# Swapping side chains on a nanobody against an ABATE domain-containing protein

Alanine is the most distinctive residue of this site on our target, a bacterial ABATE domain-containing protein. It recurs along one helix, where its small methyl groups make a low, nonpolar surface, with charged residues nearby.

Target sequence: MNRTAKPPGGTLLVAPRRDLCLDFANTVSYRGGDPQESLHDFGELVRWCAANALLTADGCERALRWSDQHPEQAAAVFADAIAIREASYRIFFAIAARRVAEPRAVAVVNRALAAAPARRLLVRGNKGFGWQIDRDGFSAPALLAPVLWSAGDLMVSPDTIRLRHCSNQLCLWLFLDDSKNGSRRWCSMQACGNRAKAHRHYLRTRTA

Starting nanobody: EVQLVESGGGLVQAGGSLRLSCVASGIIIDGYPIAWYRQPPGNERDWVATIYNKLKIYADSVKGRFTVSRDNAKNTLYLQMNSLEPEDTATYYCWDYDDAIWGQGTLVTVSS

Co-folded model of the target and the binder:
Amino acid sequence: MNRTAKPPGGTLLVAPRRDLCLDFANTVSYRGGDPQESLHDFGELVRWCAANALLTADGCERALRWSDQHPEQAAAVFADAIAIREASYRIFFAIAARRVAEPRAVAVVNRALAAAPARRLLVRGNKGFGWQIDRDGFSAPALLAPVLWSAGDLMVSPDTIRLRHCSNQLCLWLFLDDSKNGSRRWCSMQACGNRAKAHRHYLRTRTA
Amino acid sequence: EVQLVESGGGLVQAGGSLRLSCVASGIIIDGYPIAWYRQPPGNERDWVATIYNKLKIYADSVKGRFTVSRDNAKNTLYLQMNSLEPEDTATYYCWDYDDAIWGQGTLVTVSS
Repeated sequence: MNRTAKPPGGTLLVAPRRDLCLDFANTVSYRGGDPQESLHDFGELVRWCAANALLTADGCERALRWSDQHPEQAAAVFADAIAIREASYRIFFAIAARRVAEPRAVAVVNRALAAAPARRLLVRGNKGFGWQIDRDGFSAPALLAPVLWSAGDLMVSPDTIRLRHCSNQLCLWLFLDDSKNGSRRWCSMQACGNRAKAHRHYLRTRTA
Repeated sequence: EVQLVESGGGLVQAGGSLRLSCVASGIIIDGYPIAWYRQPPGNERDWVATIYNKLKIYADSVKGRFTVSRDNAKNTLYLQMNSLEPEDTATYYCWDYDDAIWGQGTLVTVSS
């Protein structure tokens, strides 16, 4: 078969970041408090995918048209994606807390990887080599393949020693600690670090 | 040893209501996504609804008529089915995404 033409929307070149899987898990914020959901339907999921270069703009438009034509299937795919996200979060949170990940959550990711497009074809693009994705539709494993690859790559990597959750117990955001001495305790100093320091100071002055 | 046991099915006239239950054992459903599916006679299983914490997602064919909920103290998932139509006739299953297991199902028959 001739493979020189790029198929619309279902095939693209990717080189996922090692922390892409954490970005997906973090589409819920404030998990320790009143969790805030960022993805409420299939449309928001595919737009998130496009914003993270998991779909081209044309691929995103094709997915949205498909969902208009097949709304029950699209909603079921979205539910599957949520289940993959939540299993992924439980794995990464356990690793960040230095605990053993739940075998059941790992099984979810493994089943999704088995159903996802495989990394089979390296293609040179403008920014170096990437993986060509050959998708056969809009299943959750197909949409999330680079996220799942990122999760597998992270989990087998020594970089897990840098995996943290935010020390703000209301936040619990996942991140890779990029500090030189492994001392980062919050998802960002501007959001949680400064708030946590101010809150502890306030409590000490109020209860003293 | 993980089990899901559905109950509450039966025969009901169109326009009527039923509440299905799914009691889980060997797992805790609090904080985990869990779903209802249904299998109409002679057809494949269709997704009906999923619940995860406060997020409730429904198939378009059941929105406004069905409500998914759970009682974490009883480790039980519910499906409240109102304004039932003959097209809702199916065996209803609960589904645990983490273990990839089904319950045995409960039959709902909606007569015209």

All structures and binding outcomes here are predictions, untested by experiment. Residues are numbered sequentially along each chain rather than by an antibody scheme. Each step alters the working design, meaning the best binder so far, and is compared with it.

## Step 1: P33V/D99E

Carrying P33V/D99E, the binder is predicted to hold the target more strongly than the starting design does. In the binder's first binding loop, CDR1, Pro33 touches only target Ala83, whereas valine also reaches Ile82 and Glu86. In CDR3, the longer Glu99 keeps the salt bridge that aspartate makes with target Arg104. This step cannot divide the credit, and both swaps go forward.

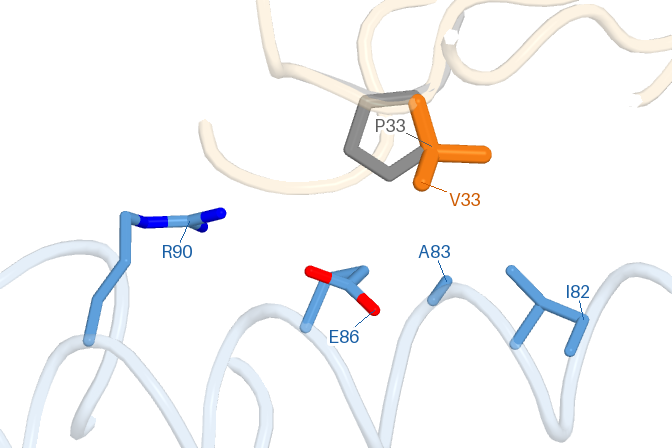
P33V, with the old side chain in gray, the new one in orange, and target Ile82, Ala83, Glu86 and Arg90 in blue. These views use one predicted model apiece and draw its polar contacts as dashes; a bond that most other predictions lack is treated as absent in the text.

## Step 2: I34M

With I34M in place, the target is engaged better in the prediction. Neither isoleucine nor methionine makes steady contact with the target, so the contacts leave the gain unexplained. The more flexible methionine may change how CDR1 sits on the nanobody's core. Met34 joins the working design.

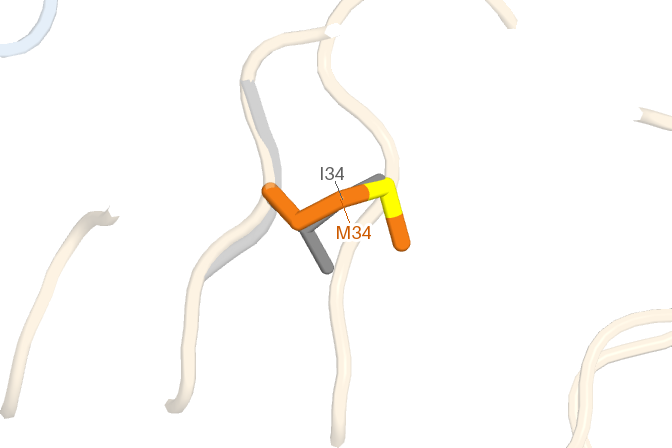
I34M, with no target residue near enough to be drawn.

## Step 3: Y97F

After Y97F, the predicted affinity is much lower. The swap removes only a hydroxyl from CDR3. Phenylalanine still rests on target Ala83, keeps the backbone hydrogen bond to Arg111 and adds contact with Asp80, so its contacts do not account for the drop. Perhaps a ring with a polar tip is more comfortable beside that acid. Tyr97 stays.

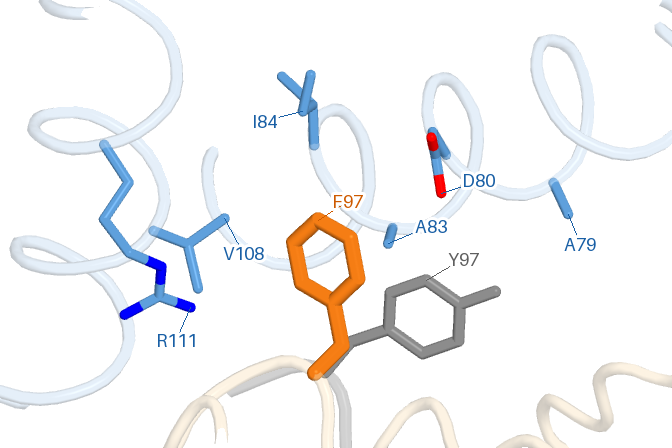
Y97F among target Ala79, Asp80, Ala83 and Arg111.

## Step 4: V33P

In predicted binding, the V33P variant is severely impaired. Restoring proline gives up target Ile82 and Glu86, leaving only Ala83. This reversal isolates one half of step 1 and shows that valine matters in its own right, probably through its wider reach or a less constrained backbone. We keep Val33.

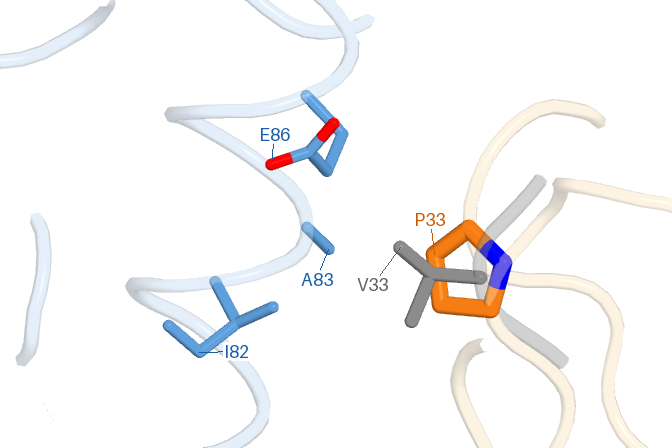
V33P beside target Ile82, Ala83 and Glu86.

## Step 5: K54V

Introduced into the binder, K54V compromises the computed affinity. Lys54, in CDR2, forms a salt bridge with Asp34 in a target loop, while valine makes no lasting contact. A short, neutral side chain seems to offer this acidic loop little, and the lysine is retained.

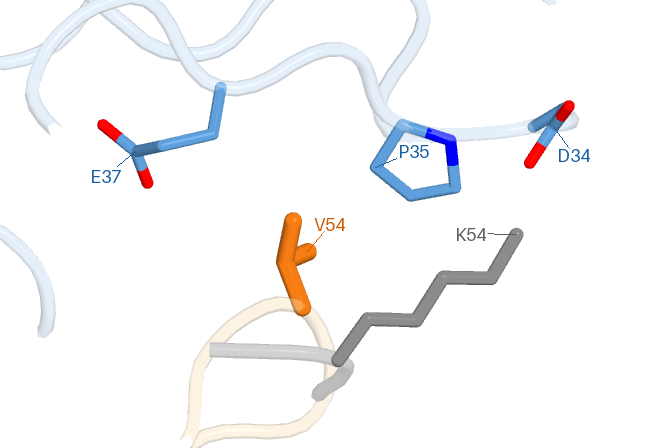
K54V near target Asp34, Pro35 and Glu37.

## Step 6: Y52R/L55Y

Carrying Y52R/L55Y, the binder forms a far weaker modelled interaction than the working design. Beforehand, binder Tyr52 lies against target Ile82 and hydrogen-bonds to Glu86, while binder Leu55 touches target His40, Phe78 and Ile82. Afterward, the nanobody cannot be placed reliably, so there are no new contacts to read. Neither swap can be blamed from this step alone, and both are dropped.

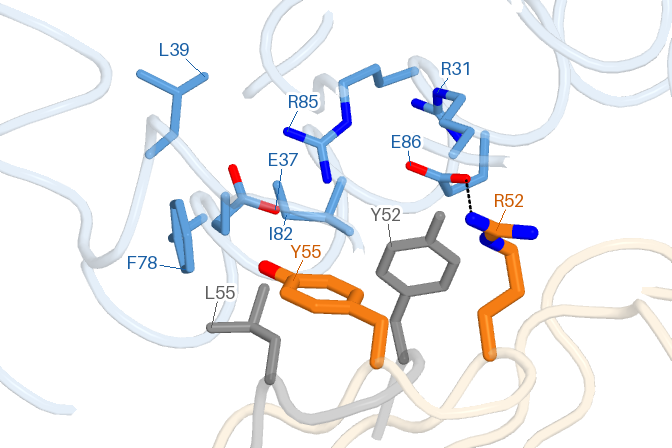
Y52R/L55Y with target Glu37, Phe78, Ile82, Arg85 and Glu86.

## Step 7: Y52R

With Y52R alone in place, the target is expected to be engaged far worse. Again no dependable bound arrangement emerges. Arginine might seem a natural partner for target Glu86, but it removes the ring that covers Ile82 and may bring positive charge near Arg85. This swap suffices for a large loss, which leaves the effect of L55Y unknown. Tyr52 remains.

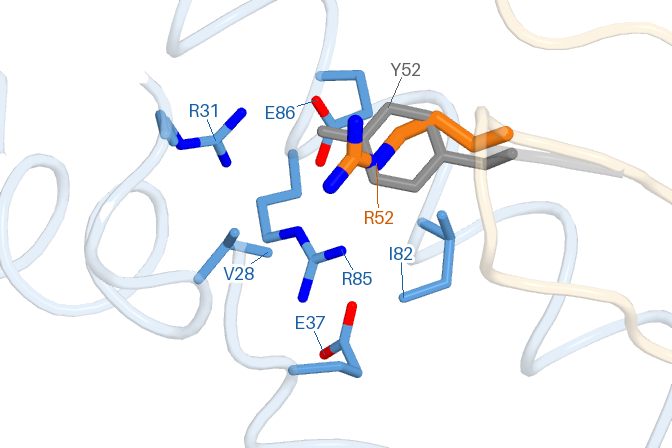
Y52R with target Arg31, Ile82, Arg85 and Glu86.

## Step 8: G26I

After G26I, the predicted affinity is about the same. Binder Gly26 has no steady partner on the target, and isoleucine only grazes Arg104. Elsewhere, some contacts form as others break. The position appears too peripheral for added bulk to pay, and the working design keeps glycine.

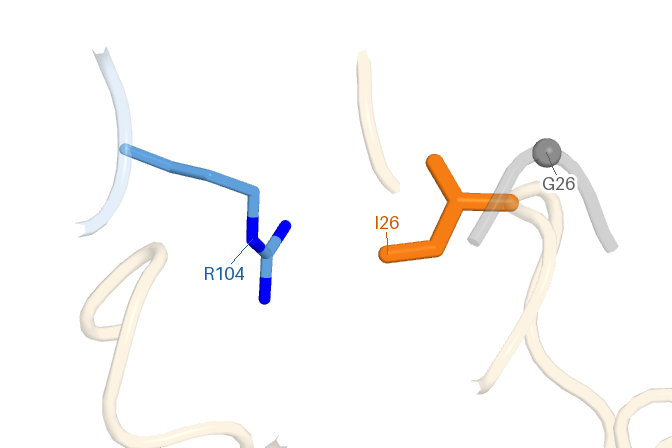
G26I near target Arg104.

## Step 9: D98Q

The D98Q variant is greatly impaired in computed binding. Binder Asp98 makes a salt bridge with target Arg90 and leans on Val108, although it also sits near the like charge of Glu102. With neutral glutamine, the binder's placement becomes uncertain. We infer that attraction to the arginine outweighs repulsion from the glutamate, and Asp98 stays.

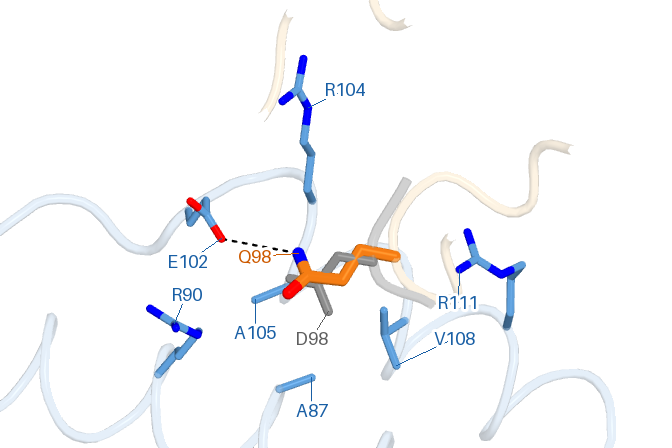
D98Q among target Arg90, Glu102, Arg104, Val108 and Arg111.

## Step 10: V33F

Introduced into the binder, V33F sharply reduces the predicted affinity. Valine fits against target Ile82, Ala83 and Glu86, but phenylalanine yields no trustworthy model of the complex. Its ring is probably too large for the space against the helix. Together with the proline result, this suggests a narrow preference for size and shape, and valine is kept.

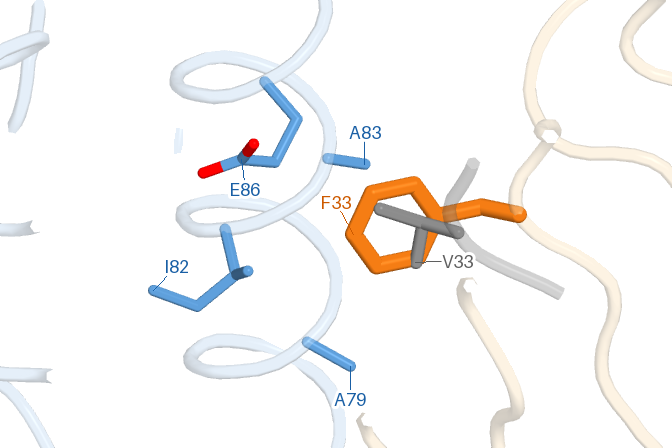
V33F facing target Ala79, Ile82, Ala83 and Glu86.

## Step 11: I57D

Carrying I57D, the binder is predicted to interact far more weakly than the working design. Binder Ile57 covers target Ala75, Phe78 and Ala79, whereas aspartate merely brushes Ala75. A carboxylate is costly to pull out of water, and this nonpolar patch presumably gives nothing in return. Ile57 stays.

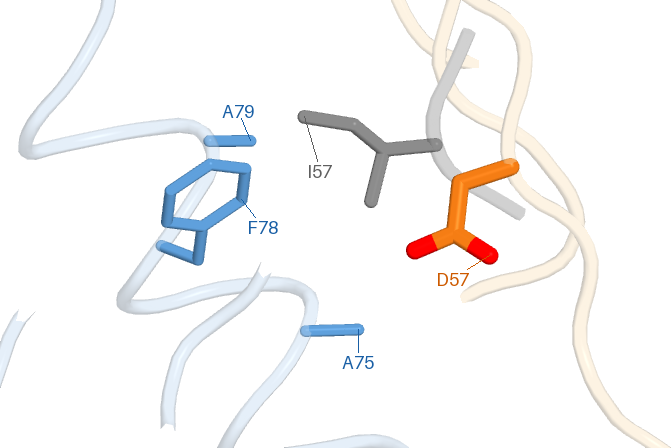
I57D beside target Ala75, Phe78 and Ala79.

## Step 12: T50L

With T50L in place, modelled engagement of the target is better. Binder Thr50 touches target Ala79, and the longer leucine reaches Ile82. Replacing a small polar group with hydrocarbon plausibly suits this face of the helix. The gain comes even though binder Tyr52 loses its hydrogen bond to target Glu86, and binder Lys54 its salt bridge to target Asp34. Leu50 is carried forward.

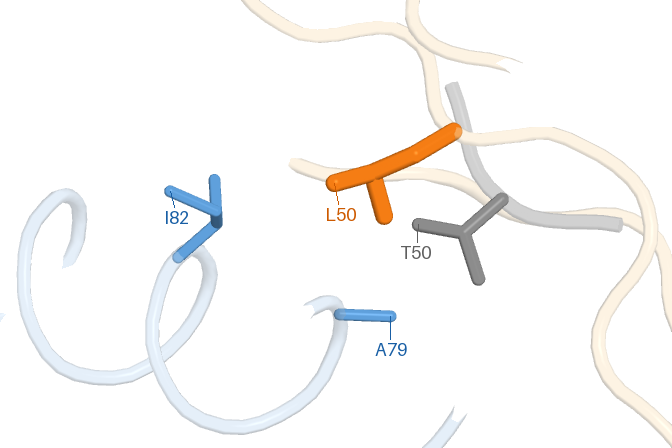
T50L beside target Ala79 and Ile82.

## Step 13: Y52E

After Y52E, the computed affinity is much lower. In the current working design, Tyr52 hydrogen-bonds to target Glu37 and lies across Ile82 and Glu86. Glutamate keeps only the contact with Glu86, setting one acid against another. Since both charges fare badly here, the position likely needs tyrosine's neutral ring and polar tip. The swap is discarded.

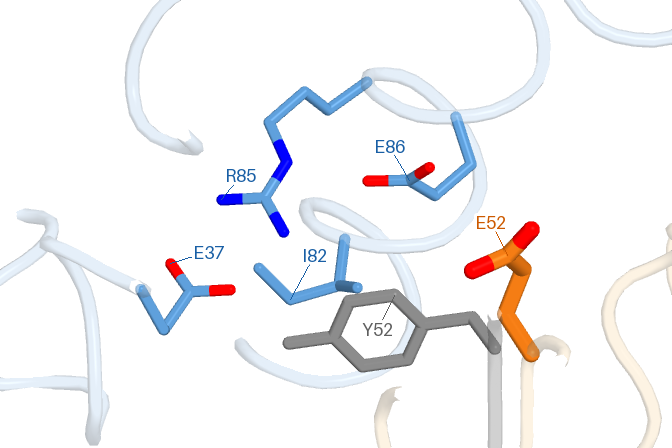
Y52E with target Glu37, Ile82, Arg85 and Glu86.

## Step 14: L55W

In predicted binding, the L55W variant is improved. Binder Leu55 now sits against target loop residues Val28, Pro35 and Glu37, and tryptophan keeps these while adding Gln36. Next door, binder Lys54 regains its salt bridge to target Asp34 and hydrogen-bonds to the backbone of Pro35. The broad indole may both cover the loop and help position its neighbor. Trp55 enters the working design.

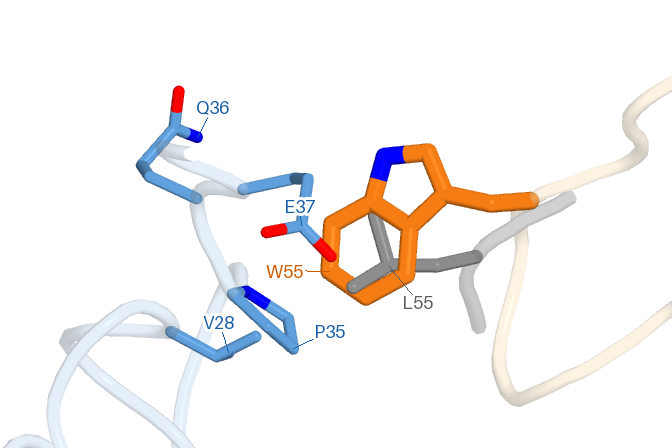
L55W against target Val28, Pro35, Gln36 and Glu37.

## Step 15: K54M

Introduced into the binder, K54M lowers the expected affinity. Methionine preserves lysine's packing against target Pro35 but loses both the hydrogen bond to that residue's backbone and the salt bridge to Asp34. A long neutral side chain thus falls short, as the short valine does, which points to the charged amino group as the useful part. Lys54 stays.

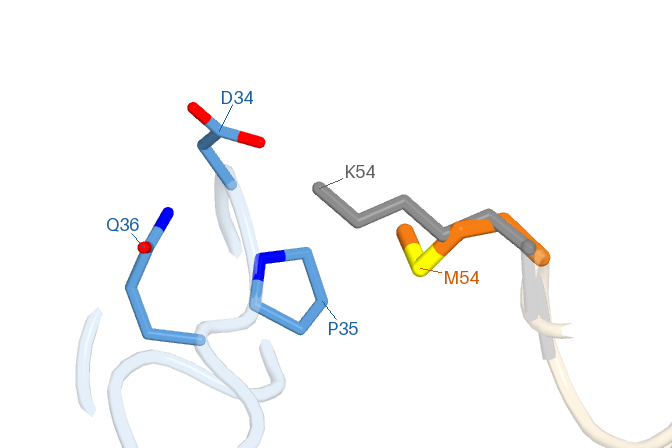
K54M near target Asp34, Pro35 and Gln36.

## Step 16: K54R/D98L

Carrying K54R/D98L, the binder forms a much weaker predicted interaction than the working design. Binder Arg54 keeps lysine's polar links to target Asp34 and Pro35. Binder Leu98 only rests against target Arg104, giving up aspartate's salt bridges to Arg90 and Arg104, its contact with Val108 and the backbone hydrogen bond to Arg111. These losses and step 9 make D98L the likelier cause, though neither swap is tested alone. Both are dropped.

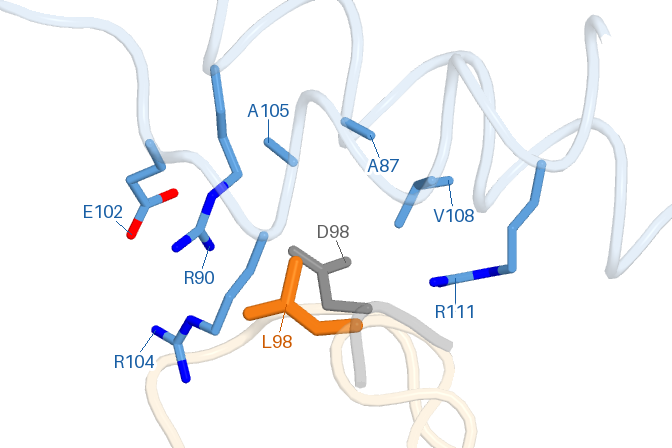
D98L among target Arg90, Glu102, Arg104, Val108 and Arg111.

## The resulting design: P33V/I34M/T50L/L55W/D99E

The best design overall is the one from step 14, which is predicted to bind far better than the starting nanobody.

Final sequence: EVQLVESGGGLVQAGGSLRLSCVASGIIIDGYVMAWYRQPPGNERDWVALIYNKWKIYADSVKGRFTVSRDNAKNTLYLQMNSLEPEDTATYYCWDYDEAIWGQGTLVTVSS

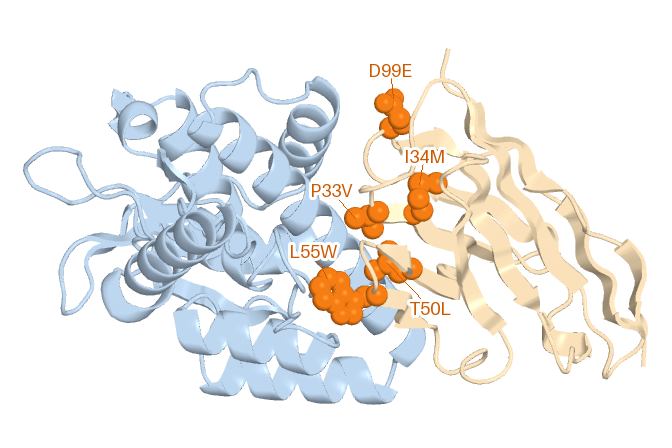
The whole final complex, with the target in pale blue, the binder in pale orange and the side chains changed from the start as orange spheres.

## What this target wants from a binder

Along the target's alanine-rich helix, the predictions favor nonpolar side chains of fitting size: a compact valine at binder position 33, leucine at 50 and isoleucine at 57. Framework Trp47 also covers this surface, though it is never varied. Where the helix presents acids, tyrosines are preferred at binder positions 52 and 97.

On either side, the predictions favor complementary charge. Binder Lys54 meets Asp34 in the target loop, with the broad Trp55 lying alongside. In CDR3, Asp98 pairs with target Arg90 and Arg104, and binder Asp96 and Glu99 also pair with Arg104. Away from direct contact, methionine is preferred to isoleucine at binder position 34.

The changes to avoid, by these predictions, are proline or a bulky ring at binder position 33, either charge at 52, an acid at 57, loss of the hydroxyl at 97, and neutral replacements at 54 or 98.